# A Helical Minibinder Against Cas2

The target is the CRISPR-associated endoribonuclease Cas2 from Negativicutes, and the binder is a 78-residue protein with three helices. All structures and binding outcomes described here come from computation, not experiment.

Target sequence: MRLILMFDLPTNTSTDKKNYNTFKKHIVNLGFCMLQYSIYTRIVKNNDDADKYIHRLKYNIPPKGSIRLLKITEKQYSNMLILQGNITYSEQLLENINQIIDL

Starting binder: SDEKIKQLTKIGEEGLEIAKKLKNSDGENRNEFFTAMQVVQTYNYKIEVLEEKGLKDPDVLKESRKIYKEYQKIALEQ

The binder's first helix lies along the target's C-terminal region, from Tyr89 to Ile101. Its second helix runs through the middle of the site, touching both that region and the target's strands around Cys33 and Ile43. The third helix and the tail reach target Cys33, Val28 and Lys24. Each mutant is built on, and compared with, the best design so far, called the reference.

## 1. N31R + V49R

For the N31R + V49R mutant, binding to the target probably improves. Binder Asn31, in the second helix, has no stable contact. Arginine reaches target Gly85, hydrogen-bonds to the backbone of Asn86 and forms a salt bridge with Glu91, which loses its hydrogen bond to binder Thr35. Farther along, Arg49 keeps valine's contact with target Leu103 and adds one with Lys45, despite their like charges. Arg31 offers the readier explanation, though neither substitution is tested alone. This mutant becomes the reference.

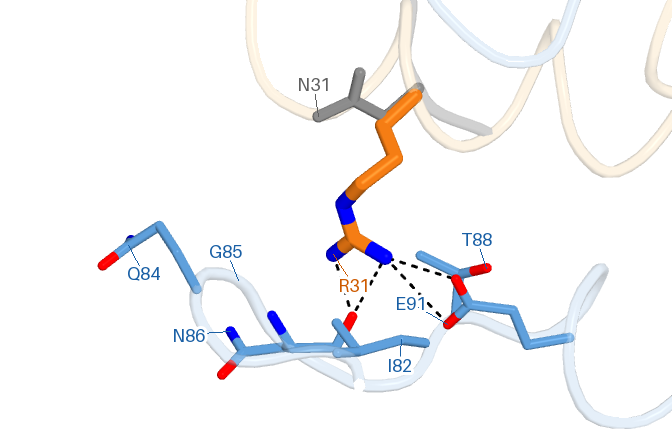
N31R beside target Gly85, Asn86 and Glu91, with the old side chain in gray, the new one in orange and target residues in blue. Here and below, any dashes link polar atoms that lie close in one sampled model; the text goes by what most predictions agree on, which may be fewer bonds.

## 2. T42V + Y45F

Taken as a pair, T42V + Y45F appears to disfavor binding. Each substitution removes a hydroxyl from the second helix. Val42 adds target Ile43 to threonine's contact with Ile97, and Phe45 adds target Val44 to tyrosine's contacts with Ile43 and Lys45. Elsewhere, binder Phe34 leaves target Tyr37, and binder Gln41 stops packing against target Cys33. The extra local packing evidently does not compensate, and the reference stays.

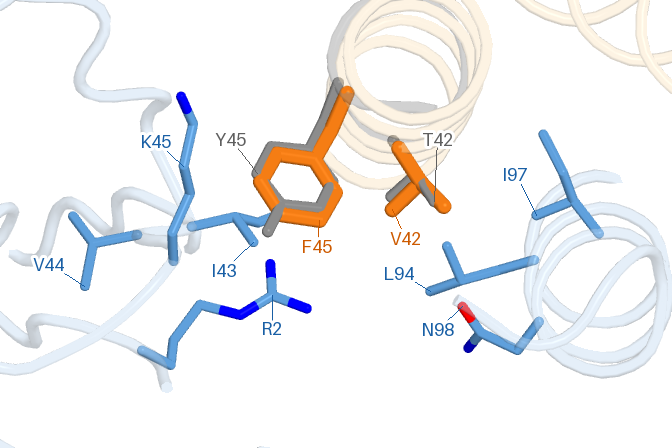
T42V + Y45F near target Ile43, Val44, Lys45 and Ile97.

## 3. L50A

Relative to the reference, L50A is predicted to improve binding. Binder Leu50 rests against target Ile101, whereas alanine meets the terminal Leu103. Binder Lys4 trades its packing on Ile101 for a hydrogen bond to that residue's backbone and a contact with Leu103, which binder Arg49 releases. A smaller side chain plausibly gives the target's tail room to settle between the first two helices. Ala50 is carried forward.

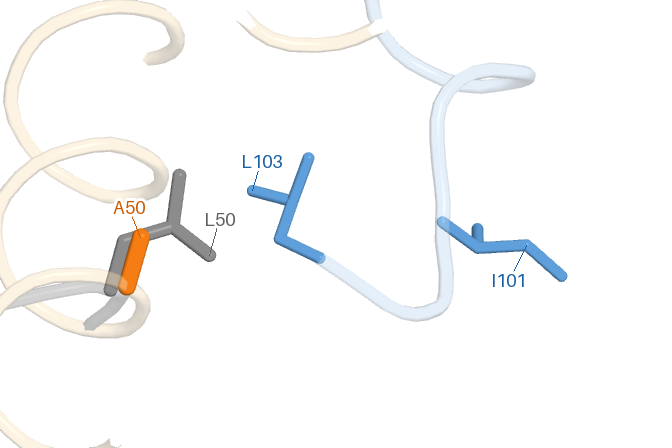
L50A with target Ile101 and Leu103.

## 4. F34L + Y43F

With F34L + Y43F, the binder is expected to bind more tightly. Binder Phe34 spreads over target Met34, Leu35 and Gln36, while leucine touches only Met34. Binder residue 43 merely grazes target Ile97, with or without its hydroxyl. Elsewhere, binder Glu32 gains a hydrogen bond from its backbone to target Ser90, and binder Gln38 and Tyr45 gain packing on target Leu94 and Val44, respectively. The second helix may therefore seat better, although the credit cannot be divided. Both substitutions join the reference.

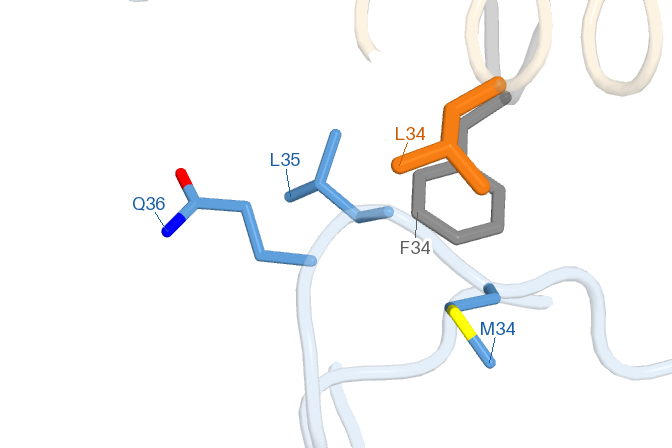
F34L with target Met34, Leu35 and Gln36.

## 5. Y45W + R49W

For the Y45W + R49W mutant, binding probably deteriorates. Binder Tyr45 covers target Ile43, Val44 and Lys45, but tryptophan retains only Ile43. Trp49 removes the like-charge pairing with Lys45 yet finds no lasting contact, and binder Gln41 loses its hydrogen bond to the backbone of target Thr41. The larger rings seem to fit this surface poorly, and neither is kept.

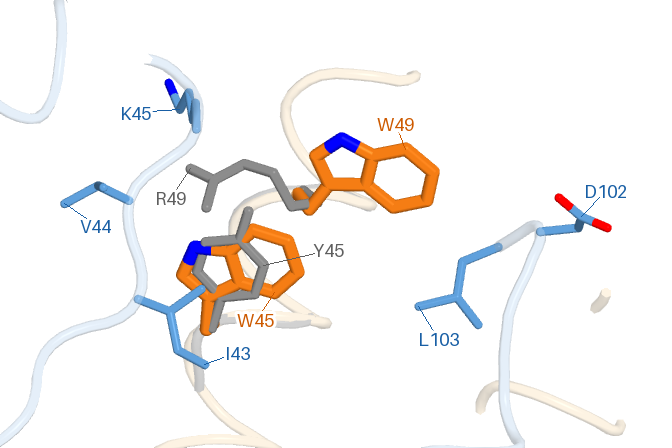
Y45W + R49W near target Ile43, Val44, Lys45 and Leu103.

## 6. Q7L + T35D

Taken together, Q7L + T35D appears to be binding-neutral. In the binder's first helix, Leu7 packs against target Ile100, which glutamine only brushes. In the second, Asp35 gains a hydrogen bond to target Thr88, but gives up threonine's contact with Leu94 and puts a negative charge beside Glu91. Binder Glu32 also picks up target Tyr89. Gains and costs may cancel, and the reference is unchanged.

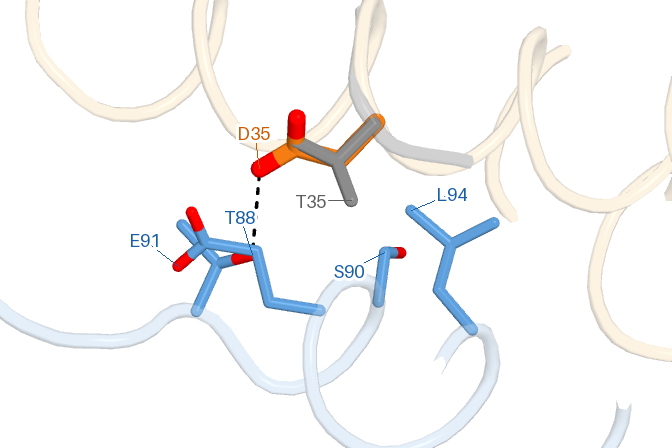
T35D among target Thr88, Ser90, Glu91 and Leu94.

## 7. K46E

The predicted effect of K46E is to reduce binding. Binder Lys46 hydrogen-bonds to the backbone of target Ile97 and Ile100 and packs against Ile97 and Leu103. Glutamate touches only Ile101, and binder Lys4 and Ala50 also lose their hold on the end of the target chain. A negative charge is probably ill suited to a region bearing backbone carbonyls and the target's Asp102. Lys46 stays.

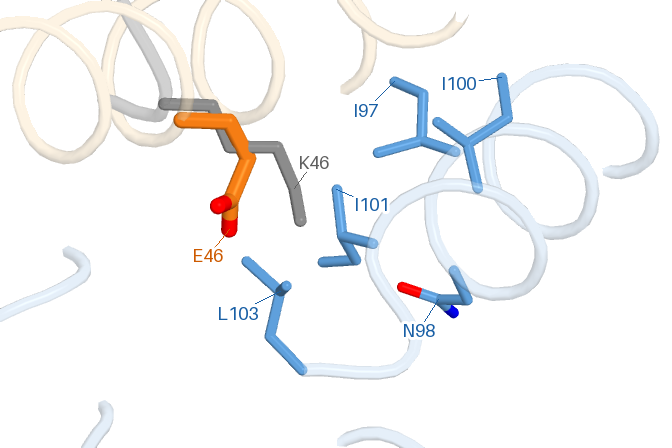
K46E near target Ile97, Ile100, Ile101 and Leu103.

## 8. V40I

With V40I, the binder is expected to bind about as tightly. Neither valine nor isoleucine at this second-helix position makes a persistent target contact. Some interactions lapse elsewhere, including the hydrogen bond from binder Gln72 to target Val28, without apparent cost. The substitution is not adopted.

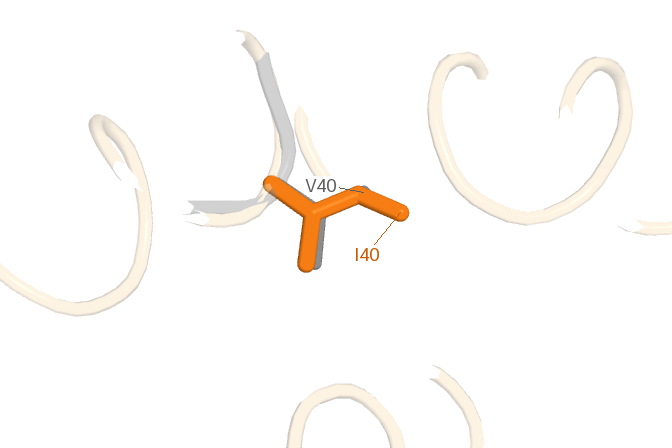
V40I, with no target residue near enough to be drawn.

## 9. K4Y + K46V

For the K4Y + K46V mutant, binding probably persists essentially unchanged. Binder Tyr4 keeps lysine's contact with target Ile100 but loses Leu103 and the hydrogen bond to Ile101. Val46 exchanges lysine's backbone hydrogen bonds and packing for a contact with target Ile101. Those bonds thus seem dispensable in this combination. The setback with K46E may owe more to the added negative charge, though Tyr4 could be compensating here. The reference keeps both lysines.

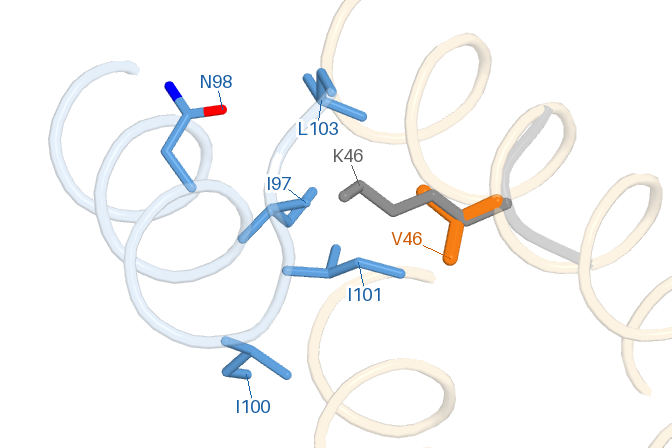
K46V near target Ile97, Ile100, Ile101 and Leu103.

## 10. M37D

Taken on its own, M37D appears to disfavor binding strongly. Binder Met37, in the second helix, only skims target Cys33, and aspartate has no stable contact. Binder Tyr71 loses its packing on Cys33, while binder Arg30 gains target Tyr37. These shifts hardly explain so large an effect. Methionine may support the binder's own packing, or a charge may be costly in a sheltered spot. Met37 is retained.

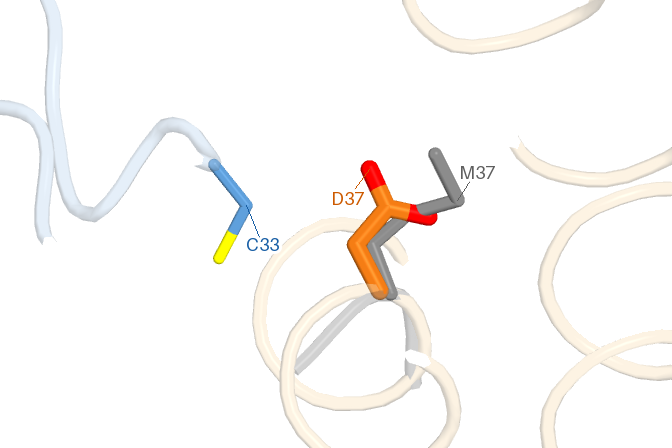
M37D beside target Cys33.

## 11. A36Y + R49F

Compared with the reference, A36Y + R49F is predicted to reduce binding. Binder Ala36 is only just in touch with target Ser90, whereas tyrosine packs against Ser90 and Leu93. Phe49 has much less contact with target Lys45 than arginine does. Around the new tyrosine, binder Ile18 leaves target Tyr89, binder Arg31 leaves target Gly85, and the backbone of binder Glu32 releases target Ser90. The ring may crowd its neighbors, but either substitution could be responsible, and both are dropped.

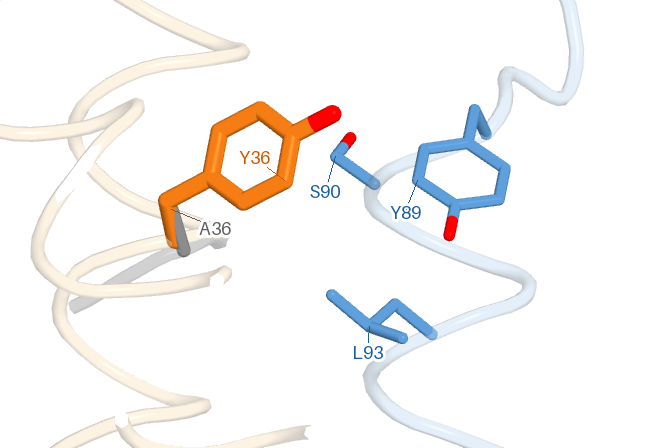
A36Y with target Tyr89, Ser90 and Leu93.

## 12. E14S + K53R

With E14S + K53R, the binder is expected to bind about as well as before. Binder Glu14, in the first helix, hydrogen-bonds to target Tyr89 and packs against Leu93. The shorter serine loses the bond and scarcely reaches Leu93. Arg53, like lysine, remains at the fringe of the target's tail. The bond to Tyr89 seems to contribute little, and the reference stands.

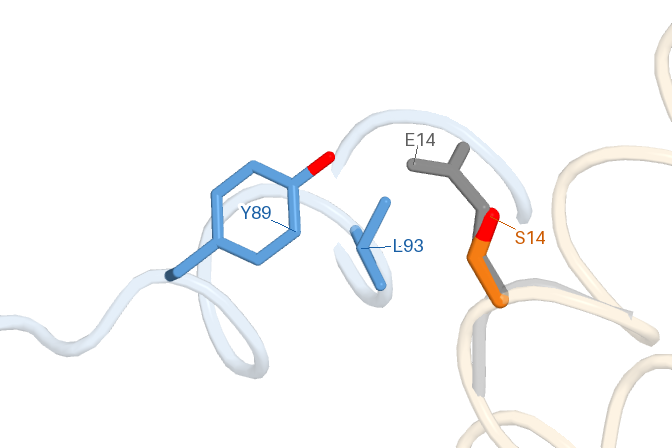
E14S with target Tyr89 and Leu93.

## 13. T42L + A50S

For the T42L + A50S mutant, binding probably weakens. Binder Leu42, like valine earlier, adds target Ile43 to the contact with Ile97, while the more polar Ser50 largely loses Leu103. Binder Lys4, Gln38 and Tyr45 also give up packing on target Ile100, Leu94 and Val44, respectively. Neither hydrophobic replacement of Thr42 has come with a gain, but each had a companion substitution that may be the cause. The reference is retained.

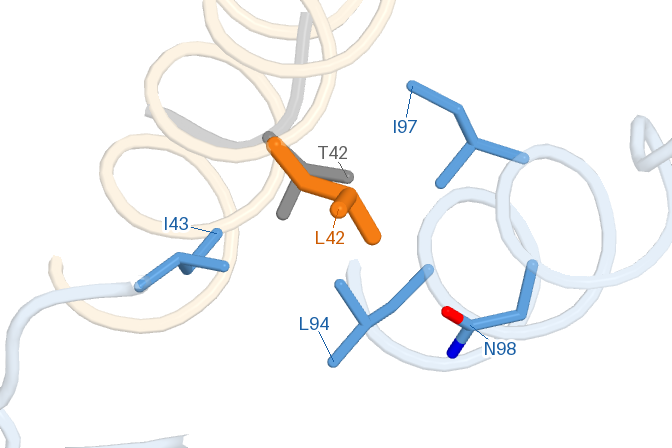
T42L among target Ile43, Leu94 and Ile97.

## 14. L34F + K53Y

Taken as a pair, L34F + K53Y appears to disfavor binding strongly. Restored to the binder, Phe34 extends across target Met34, Leu35, Gln36 and Tyr37, while Tyr53 loses lysine's faint contact with target Leu103. Hydrogen bonds from binder Lys4 to target Ile101 and from the backbone of binder Glu32 to target Ser90 disappear, as does binder Tyr45's packing on target Val44. This partly reverses the changes seen in mutant 4, suggesting that the ring unseats the helix, although Tyr53 may share the blame. Neither is kept.

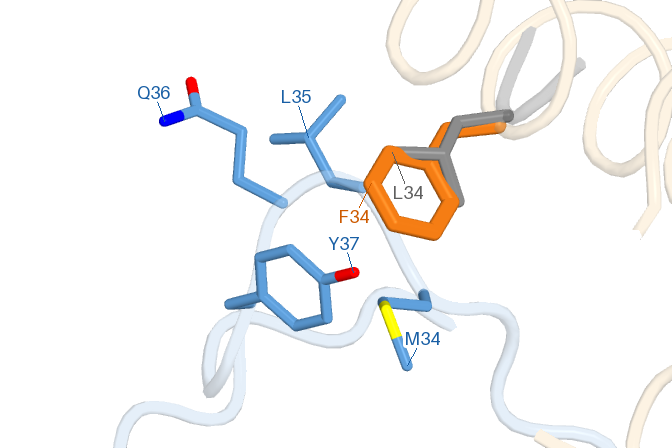
L34F with target Met34, Leu35, Gln36 and Tyr37.

## 15. Y45V

The expected effect of Y45V is to reduce binding. Valine reaches target Ile43 but not Val44 or Lys45, both of which binder Tyr45 covers. Binder Arg49 also parts from target Lys45, and binder Lys4 loses its hydrogen bond to target Ile101. Tyrosine's reach probably matters. Since the mutants with phenylalanine and tryptophan also fell behind, its particular shape and hydroxyl may matter too. Tyr45 stays.

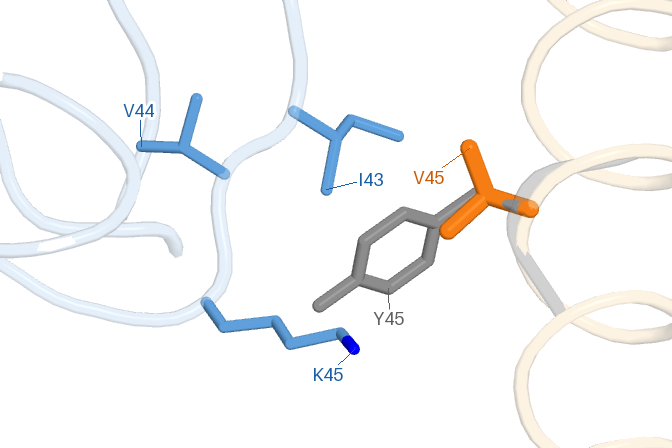
Y45V with target Ile43, Val44 and Lys45.

## 16. E13K

With E13K, the binder is expected to bind just about as tightly. This first-helix residue has no lasting target contact with either charge, which probably explains the indifference. The reference is unchanged.

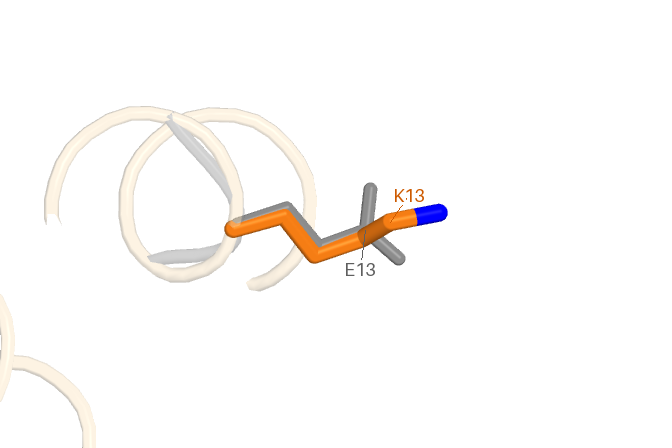
E13K, with no target residue within drawing range.

## The final design and what the target favors

The best design is mutant 4, which carries N31R + F34L + Y43F + V49R + L50A. It is predicted to bind far better than the starting design, with a confidently modelled interface.

Final binder: SDEKIKQLTKIGEEGLEIAKKLKNSDGENRREFLTAMQVVQTFNYKIERAEEKGLKDPDVLKESRKIYKEYQKIALEQ

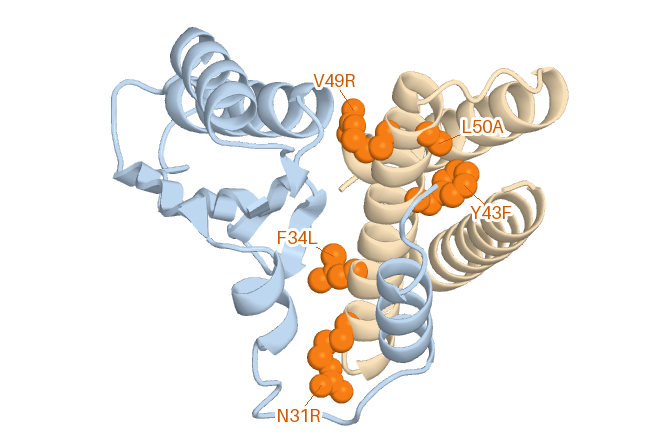
The whole final complex, with the target in pale blue, the binder in pale orange and side chains that differ from the start as orange spheres.

The predictions favor a binder that covers the target's hydrophobic Leu93, Leu94, Ile97 and Ile100 with aliphatic and threonine side chains, here Leu8, Ile11, Thr35, Val39 and Thr42. Polar binder residues border this patch: Glu32 bonds to target Ser90, Gln38 to target Tyr77 and Gln41 to the target's backbone, while Glu52 pairs with target Lys45. Most of these roles are read from the model and not tested individually.

Single substitutions give the firmest guidance. They favor a small alanine at binder position 50, tyrosine over valine at 45, methionine over aspartate at 37, and no negative charge at 46. Paired substitutions point, less certainly, to leucine at 34, phenylalanine at 43 and arginine at 31 and 49, although Arg31 retains only its contact with target Gly85 in the final model.

The predictions discourage acidic residues at binder positions 37 and 46 and, on paired evidence, large rings at 34, 36, 49 and 53. Positions 13 and 40 tolerate the changes tried. Throughout, added contacts at one side chain are a poor guide to predicted binding, which seems to depend more on how well the whole second helix sits against the target.